Student: The chemical problem at this site is its mixture. Greasy phenylalanines on a helix lie near acidic and basic side chains, so a binder must bury oil without stranding charge. The target is a polymerase nucleotidyl transferase domain-containing protein from Cyanophyceae, and the binder is a nanobody. Residues are numbered straight along each chain.
Target: MRKLDALKLVKSHQEELQKLGVKSLNLFGSVARDQANSQSDVDILVELDESIGFFDFFRIKHYLEDLFQCPVDLGTVDALKEHLRQPILEEAIHVF
Starting binder: QVQLVESGGGLVQAGDSLRLSCAASGRTDSIKSMAWFRQAPGKEREFVAAIEWSSGETYYADSVRGRFTISKDNAKNTVNLRMNSLKSEDTAIYYCAAIRSFGGLGSDRFYADIYWGQGTQVTVSS

Backbone model:
Amino acid sequence: MRKLDALKLVKSHQEELQKLGVKSLNLFGSVARDQANSQSDVDILVELDESIGFFDFFRIKHYLEDLFQCPVDLGTVDALKEHLRQPILEEAIHVF
Amino acid sequence: QVQLVESGGGLVQAGDSLRLSCAASGRTDSIKSMAWFRQAPGKEREFVAAIEWSSGETYYADSVRGRFTISKDNAKNTVNLRMNSLKSEDTAIYYCAAIRSFGGLGSDRFYADIYWGQGTQVTVSS
């Protein structure tokens, strides 16, 4: 998926994502670098409302997978593996 | 870090009840959810029940719905599993889990920040 197409999809669904508890969303990985192919996952960082629980997180993940029609690697910044945190934050593209 | 200690397992007859407890200690202030999983011999670990820490919302596997009840005691950082109408297929090691951060399971980029207990054996004889 092209970076611009991913940005448009997420932006057009911003209100629904916010209702699900997403406070902010960044793209990273191959989609953010505009290097994704048909085999690529969409890599997403989110900031979530404090009330969001474990099952709500997987509802958000499944919503995004339906939206992109491909696998989504979803997580929060505090869940990033330590050695990946700074590089991923430097490449991340803020959507909302 | 979080440490989890399960208790309450044992050998019982089909139709009996048991109550499992899981006490959390250490850095418990950021727990999002607590859950019970189980693993029978020769099978993969499977979900049993979960409770969201802030809302108190509960979830159950279909195989235990109506028979098992998960509950929490915030003052003791404890989650309980009341198991009624036990069947031989409920025989398993029961594991407590505490979930503190959100990432995709099996991700190369994220931890699913999940702490596991050592498990407690439940054996249901017919």

Tutor: Keep one caution in view: every structure and every verdict on binding here is computed, not measured. The starting binder has no trustworthy modelled pose, so its own contacts are unknown. It serves as the first template.

Student: Take Ser33 to Asp in CDR1 with Gly103 to Ile in CDR3. Does this variant bind the target more tightly than the template does?

Tutor: Yes, more tightly, by prediction, and it becomes the template. There are no reliable earlier contacts to compare. In the new pose, Asp33 packs against target Gly53 and Phe54, and its side chain hydrogen-bonds to the backbone of Phe54. Ile103 rests on target Ala79. Isoleucine probably helps by offering a greasy surface that glycine lacks, but the pair is untested separately.

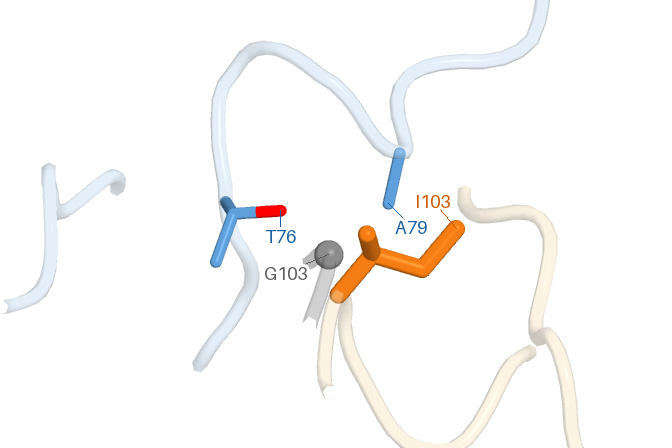
Gly103 to Ile near target Thr76 and Ala79 (blue), with the old binder laid onto the new pose, the old side chain gray and the new one orange. Only one of the repeated predictions is pictured each time, with dashes for its possible hydrogen bonds; the discussion ignores those that don't recur across predictions.

Student: Next, Leu105 to Pro and Arg109 to Met, both in CDR3. Do they improve binding, or are they a liability?

Tutor: They are a predicted liability, and a large one, so the template stays. In it, Leu105 packs on target Phe58. Arg109 forms salt bridges with Asp43 and Asp73, lies against Phe28 and Leu84, and pairs backbone to backbone with Lys81. The variant has no reliable pose. Methionine has no charge to offer the two acids, which may explain part of the loss; the proline's share is unknown.

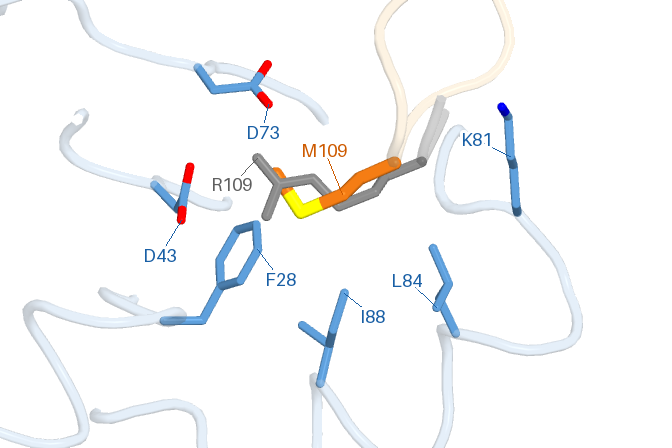
Arg109 to Met, with target Asp43, Asp73, Lys81 and neighbouring residues.

Student: What about Phe110 to Glu with Tyr111 to Phe, also in CDR3? Does the variant weaken or strengthen the predicted association?

Tutor: It weakens it, and the template is kept. There, Phe110 nestles among target Leu45, Gly75, Ala79 and Leu80. Tyr111 packs on Ala79, Leu80 and Lys81 and shares a backbone pairing with Ala79. The variant's pose can't be trusted, so its new contacts are unknown. Putting glutamate's charge in a greasy pocket is a likely cost, though the two replacements aren't separated.

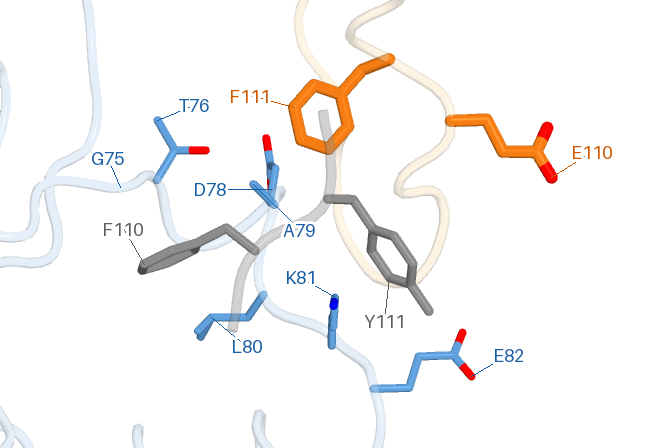
Phe110 to Glu and Tyr111 to Phe, laid onto the earlier pose, with target Gly75, Ala79, Leu80 and nearby residues.

Student: Now Ile99 to Leu and Ser107 to Ala in CDR3. Is the variant likely to be stickier toward the target?

Tutor: No, it is predicted to be less sticky, and the template doesn't change. Ile99 only grazes target Gly53 and Phe54, while Ser107 uses its backbone to hydrogen-bond with Lys81. Alanine still has a backbone, and leucine is as greasy as isoleucine. With no dependable pose for the variant, the contacts don't explain the loss.

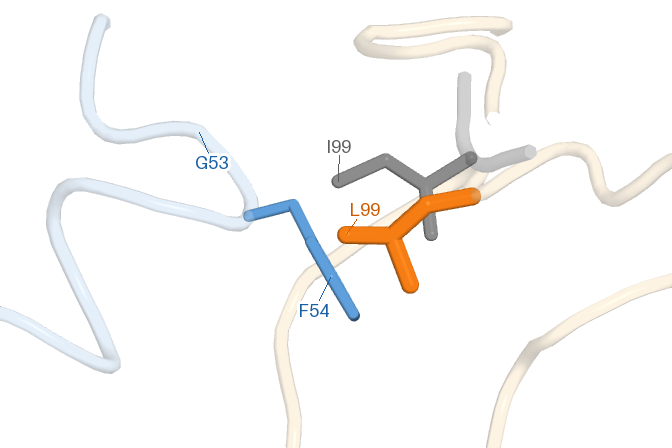
Ile99 to Leu beside target Gly53 and Phe54.

Student: Suppose Ser107 to Ala comes instead with Tyr59 to Asn in CDR2. Does this variant bind more tightly than the template?

Tutor: No, less tightly, according to the prediction, so the template holds. Tyr59 packs on target Phe55, and Ser107 makes the same backbone bond to Lys81. The variant lacks a confident pose. Asparagine has no aromatic ring to set against Phe55, a plausible reason, but Ala107 could share the blame.

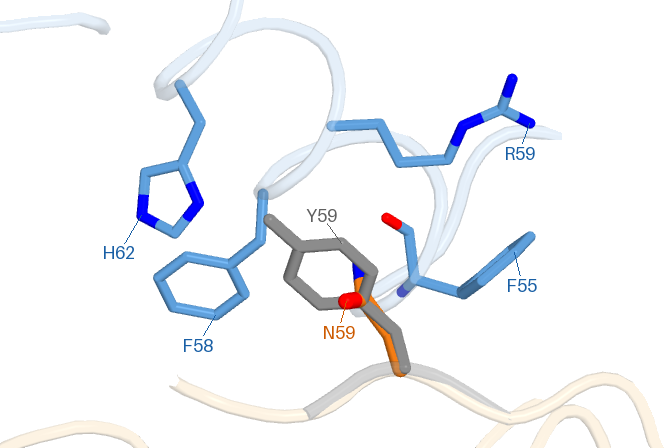
Tyr59 to Asn, laid onto the earlier pose, with target Phe55, Phe58, Arg59 and His62.

Student: Ile99 to Pro is a single replacement. Does it improve binding, or is it a liability?

Tutor: It improves predicted binding by a wide margin and sets a new template. Ile99 merely grazes Gly53 and Phe54; Pro99 packs firmly on Phe54. Nearby, binder Phe102 leaves Gly53 and Phe54 for Asp78 and Ala79, Phe110 gains Leu74, and Lys32 loses Gly53. Proline's rigidity may hold the loop in a favourable shape. Since the replacement is alone, the gain belongs to it.

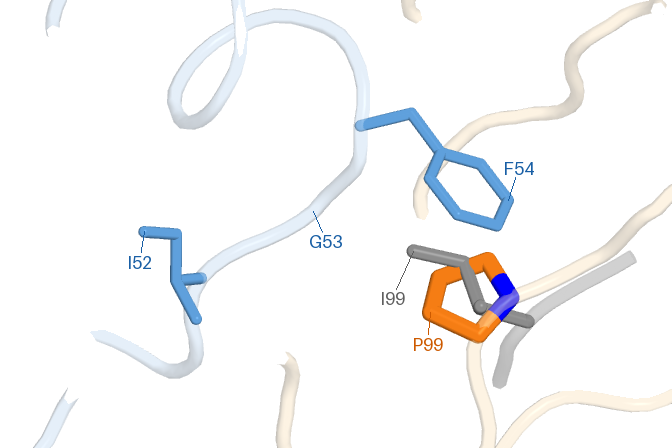
Ile99 to Pro beside target Ile52, Gly53 and Phe54.

Student: With Pro99 in place, try Leu105 to Ala and Phe110 to Trp. Does the variant weaken or strengthen the association?

Tutor: It weakens it greatly, by prediction, leaving the template as it is. Leu105 packs on target Phe57 and Phe58; Ala105 still touches both, adds Lys61 and gains a backbone pairing with Leu74. Trp110 keeps all of Phe110's contacts and adds a hydrogen bond to Asp73. Alanine's smaller greasy surface may matter, but the contacts alone don't account for so large a drop.

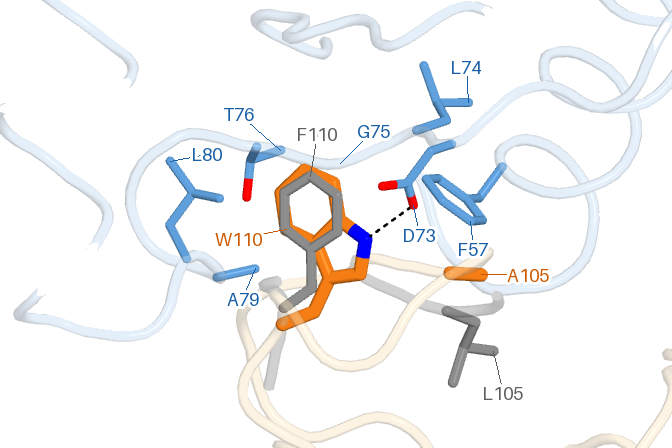
Leu105 to Ala and Phe110 to Trp, with target Phe57, Asp73, Leu74 and surrounding residues.

Student: Tyr59 to Asp now comes by itself. Is it likely to make the binder stickier?

Tutor: No, likely less sticky, so the template remains. Tyr59 packs on target Phe55, Phe58, Arg59 and His62, and hydrogen-bonds to His62. Asp59 retains only Phe55. Binder Ala50 also loses Phe54 and Phe55, while Phe102 swings back from Asp78 towards Ile52, Gly53 and Phe54. Aspartate is probably too small, and has no ring, to replace tyrosine's broad contact.

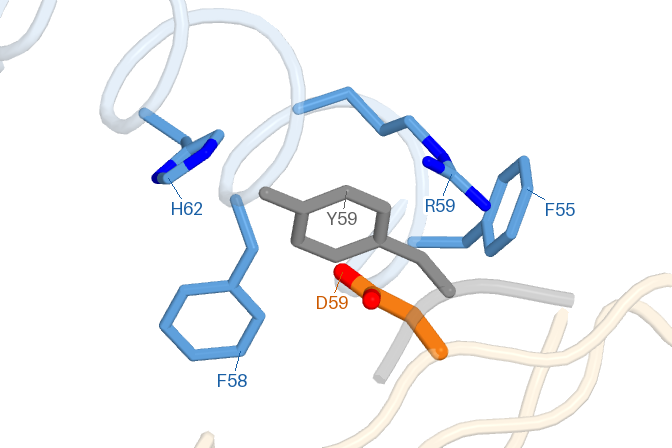
Tyr59 to Asp, with target Phe55, Phe58, Arg59 and His62.

Student: Glu57 to Asp in CDR2 joins Gly106 to Asp in CDR3. Does the variant bind more tightly than the template?

Tutor: No, just as tightly, within the prediction's resolution, and the template isn't replaced. Residue 57 packs on target Phe55 in either form. Gly106 brushes Asp73, whereas Asp106 has no steady contact. Ser107 gains a backbone bond to Lys81, and Arg109 reaches Ile88. Keeping the acid at 57 is a mild change, which fits the result.

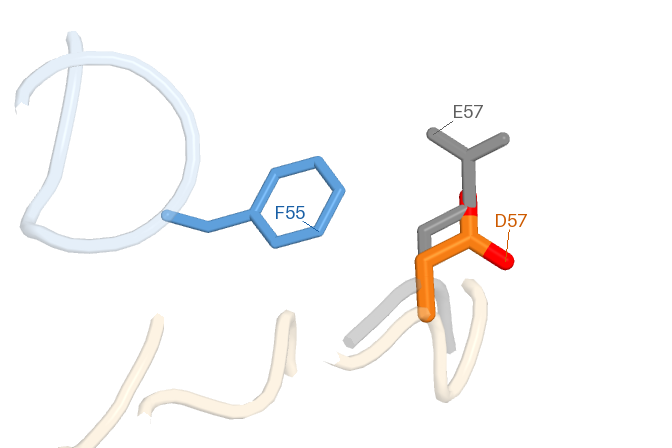
Glu57 to Asp beside target Phe55.

Student: Ser107 to Gly goes with Asp108 to Ser, in the same loop. An improvement or a liability?

Tutor: A liability, the prediction says, and the template stands. Ser107 brushes target Asp73, and Asp108's backbone bonds to Lys81. In the variant, Gly107's backbone takes over that bond, while Ser108 just skims Lys81 and Leu84. Ile103 gains a backbone pairing with Thr76, but Ala50 loses Phe55. Losing Asp108's negative charge near Lys81 may hurt, though glycine could contribute as well.

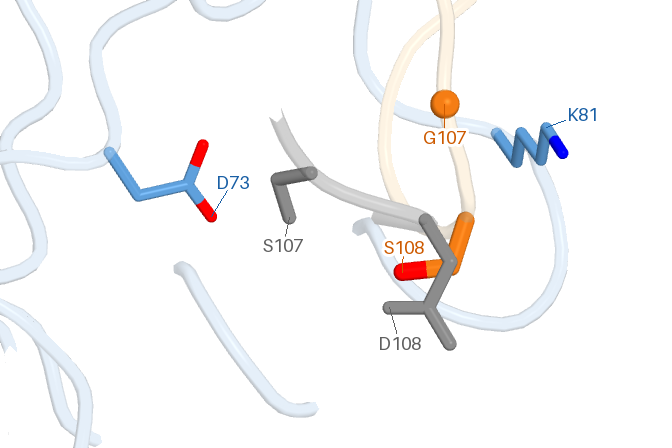
Ser107 to Gly and Asp108 to Ser, with target Asp73 and Lys81.

Student: Phe110 to Trp returns, this time with Tyr111 to Arg. Does the variant weaken or strengthen the association?

Tutor: It strengthens it, by prediction, and becomes the template. Trp110 keeps Phe110's greasy contacts and adds a hydrogen bond to target Asp73. Arg111 keeps Tyr111's backbone pairing with Ala79 and its packing on Leu80 and Lys81, and its side chain bonds to the backbone of Asp78, despite lying near the like-charged Arg85. Ile103 gains a backbone pairing with Thr76, and Arg109 trades Leu84 for Leu80. The added polar bonds probably help, but the credit is shared.

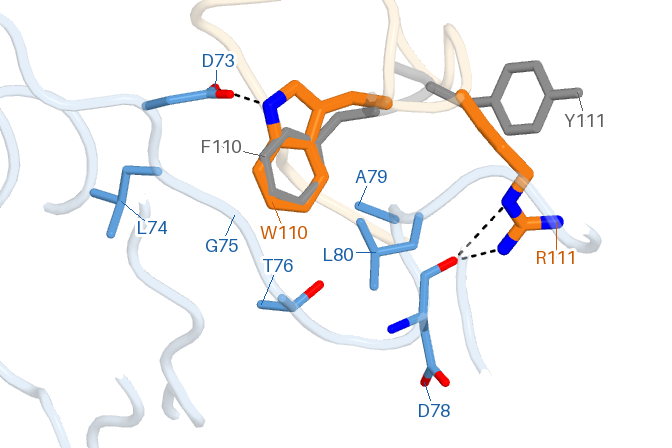
Phe110 to Trp and Tyr111 to Arg, with target Asp73, Asp78, Ala79, Leu80 and nearby residues.

Student: On this template, consider Phe102 to Ser and Asp113 to Leu in CDR3. Is the variant likely to be stickier?

Tutor: No, likely far less sticky, so the template is retained. Residue 102 touches target Asp78 and Ala79 before and after, and residue 113 has no steady contact either way. Glu57 even gains a salt bridge with Arg59, although Ala50 loses Phe54 and Phe55. These contacts don't explain the size of the fall.

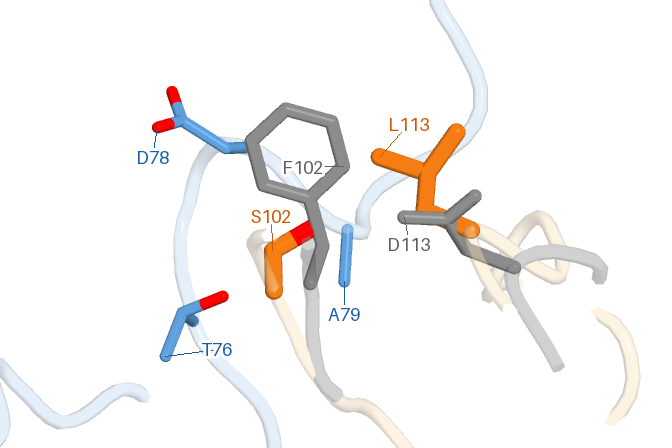
Phe102 to Ser and Asp113 to Leu, with target Thr76, Asp78 and Ala79.

Student: Tyr59 to Asp reappears, with Ala98 to Pro in CDR3. Does it bind more tightly than the template?

Tutor: No, much less tightly, by prediction; the template survives. Asp59 again keeps Phe55 but gives up Phe58, Arg59 and His62. Ala98 barely meets target Phe54, Pro98 has no steady contact, and Ile114 loses Phe54. The lost tyrosine contacts are a likely cause, with proline's part unresolved.

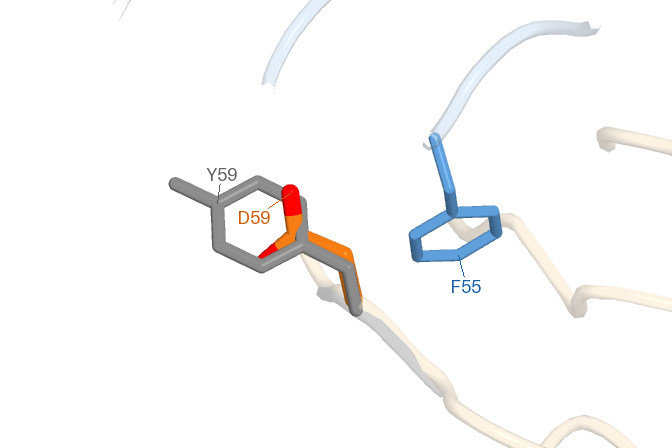
Tyr59 to Asp beside target Phe55, with the old binder laid onto the new pose.

Student: Glu52 to Arg in CDR2 accompanies Asp113 to Leu. Do they improve binding, or are they a liability?

Tutor: Together they are a severe predicted liability, and the template is unchanged. Glu52 packs on target Phe55. Arg52 does too, and it gains a salt bridge with Asp56 but sits near the like-charged Arg59. Leu113 grazes Asp78 and Ala79. Repulsion from Arg59 may offset the new salt bridge, but this pair can't show which replacement does the damage.

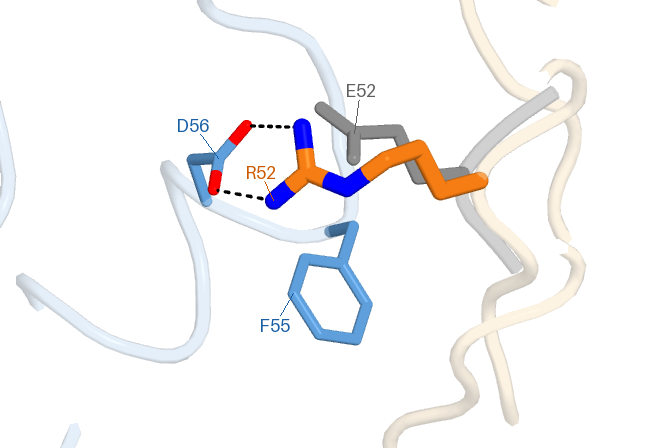
Glu52 to Arg, with target Phe55 and Asp56.

Student: Then take Asp113 to Leu alone. Does it weaken or strengthen the association?

Tutor: It weakens it greatly, by prediction, and the template stays put. Asp113 has no steady target contact, while Leu113 packs on Ala79. Ala50 and Glu52 both lose Phe55. The added greasy contact brings no benefit, and the contacts don't say why the cost is so high. Because this replacement is harmful alone, the two earlier pairs containing it don't condemn Ser102 or Arg52.

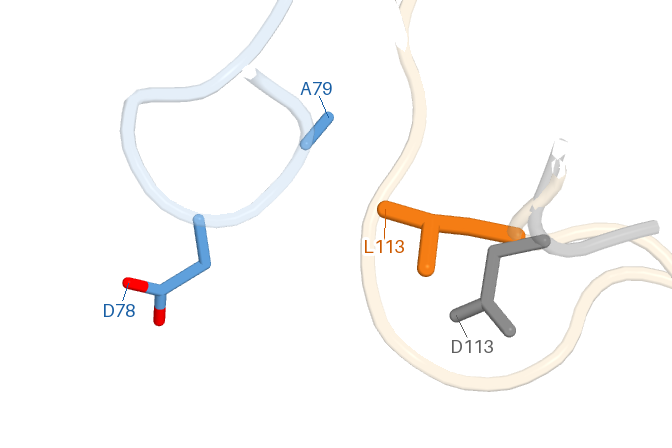
Asp113 to Leu, with target Asp78 and Ala79.

Student: Phe102 to Ser now comes with Asp108 to Arg. Is that likely to be stickier?

Tutor: No, likely far less sticky, and the template carries on. In it, Phe102 packs on target Asp78 and Ala79, and Asp108's backbone bonds to Lys81. The variant has no dependable pose. Arginine would bring positive charge close to Lys81, a plausible source of repulsion, but the pair doesn't isolate it.

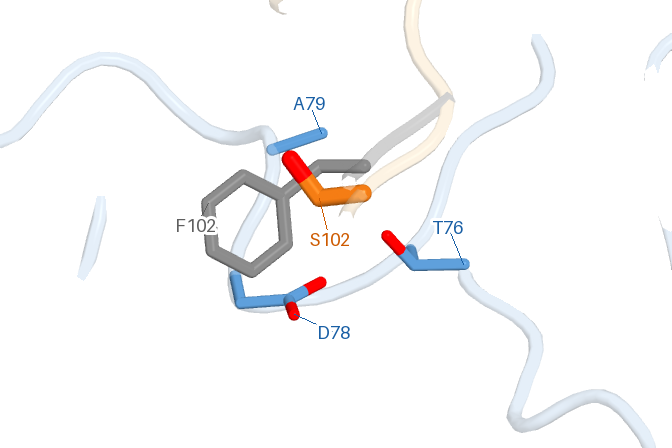
Phe102 to Ser, with target Thr76, Asp78 and Ala79.

Student: Gly104 to Val pairs with Ser107 to Lys in CDR3. Does the variant bind more tightly?

Tutor: No, less tightly, by prediction, so the template is kept. Gly104 skims target Phe57, Leu74, Gly75 and Ala79; Val104 packs on all but Leu74. Ser107 bonds to Asp73 through both backbone and side chain, whereas Lys107 makes salt bridges with Asp41 and Asp43. Asp108 also gains one with Lys81. Yet Leu105 loses Phe57 and Phe58, and Ile103 loses its pairing with Thr76. Valine's extra bulk may disturb the loop.

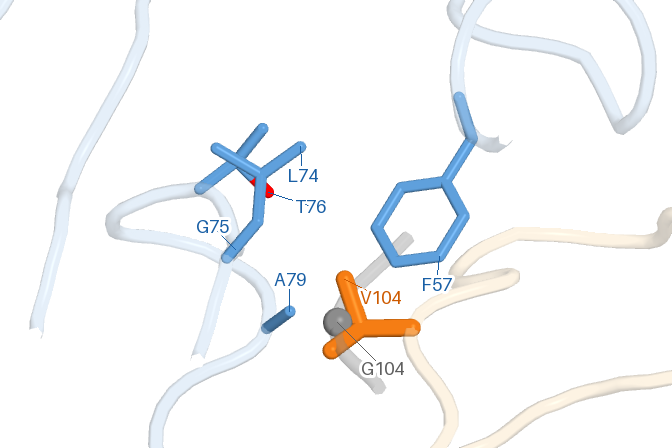
Gly104 to Val, with target Phe57, Leu74, Gly75, Thr76 and Ala79.

Student: What of Leu105 to Arg with Gly106 to Arg? Improvement or liability?

Tutor: A heavy liability, as predicted, and the template doesn't move. Leu105 packs on target Phe57 and Phe58 and pairs backbone to backbone with Leu74; Gly106 brushes Asp73. The variant's pose is unreliable. Arginine's charge is a poor match for the phenylalanines around 105, a likely reason, though Arg106 may add to the harm.

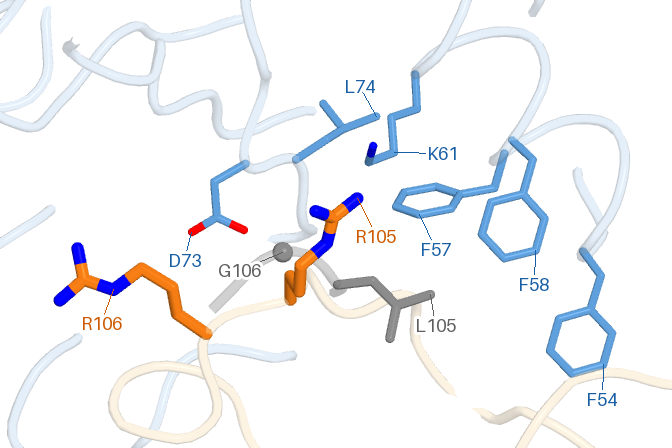
Leu105 to Arg and Gly106 to Arg, with target Phe57, Phe58, Asp73, Leu74 and nearby residues.

Student: Finally, Phe102 to Ser by itself. Does it weaken or strengthen the association?

Tutor: It does neither, by prediction, and the template remains. Ser102 still touches target Asp78 and Ala79, and Arg109 swaps Leu80 for Leu84. The aromatic ring at 102 apparently adds little here.

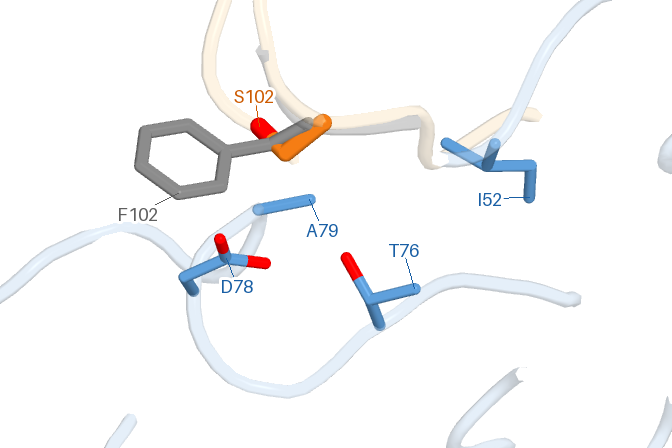
Phe102 to Ser, with target Ile52, Thr76, Asp78 and Ala79.

Student: Which design ends up best, and how does it differ from the start?

Tutor: The best is the template carrying Asp33, Pro99, Ile103, Trp110 and Arg111. It is predicted to bind far better than the starting binder, and its modelled interface earns moderate confidence.
Final binder: QVQLVESGGGLVQAGDSLRLSCAASGRTDSIKDMAWFRQAPGKEREFVAAIEWSSGETYYADSVRGRFTISKDNAKNTVNLRMNSLKSEDTAIYYCAAPRSFIGLGSDRWRADIYWGQGTQVTVSS

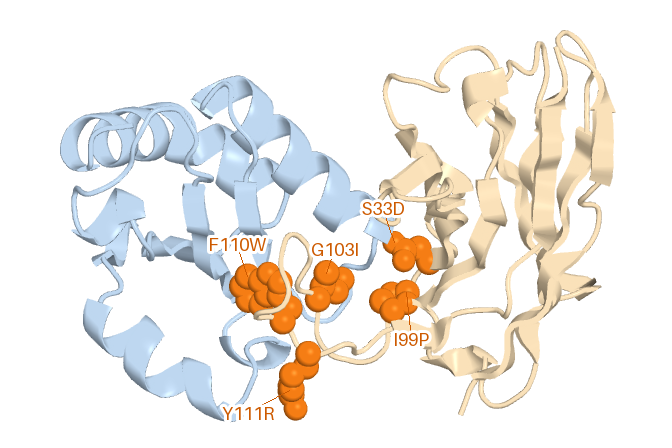
The whole final complex, target pale blue and binder pale orange, with the side chains that differ from the start as orange spheres.

Student: So what does this target want from a binder?

Tutor: The predictions favor a greasy CDR3 with charges placed precisely. Position 105 should stay leucine, facing Phe57 and Phe58: proline, alanine and arginine all accompany large losses, though never alone. At 99, rigid proline against Phe54 has the clearest support. At 110, a large aromatic suits the pocket around Leu45, Leu74 and Ala79; tryptophan succeeds beside Arg111 but not beside Ala105, and glutamate accompanies a loss.

Arg109 is worth keeping for Asp43 and Asp73, and Arg111 for the backbone of Asp78, though neither is tested alone. Asp33 and Ile103 are favored as a pair. In CDR2, position 59 wants tyrosine, whose ring and hydrogen bond serve Phe55, Phe58 and His62; aspartate alone costs binding. An acid at 57 is enough, whether glutamate or aspartate.

Avoid replacing Asp113 with leucine, even though the contacts don't reveal why it matters. Be wary of changing Ser107 or Asp108, since every variant that does so loses, always with another replacement present. Position 102 tolerates serine, which leaves it free for further exploration. All of this is guidance from predictions, and whether any of these designs truly binds remains unknown.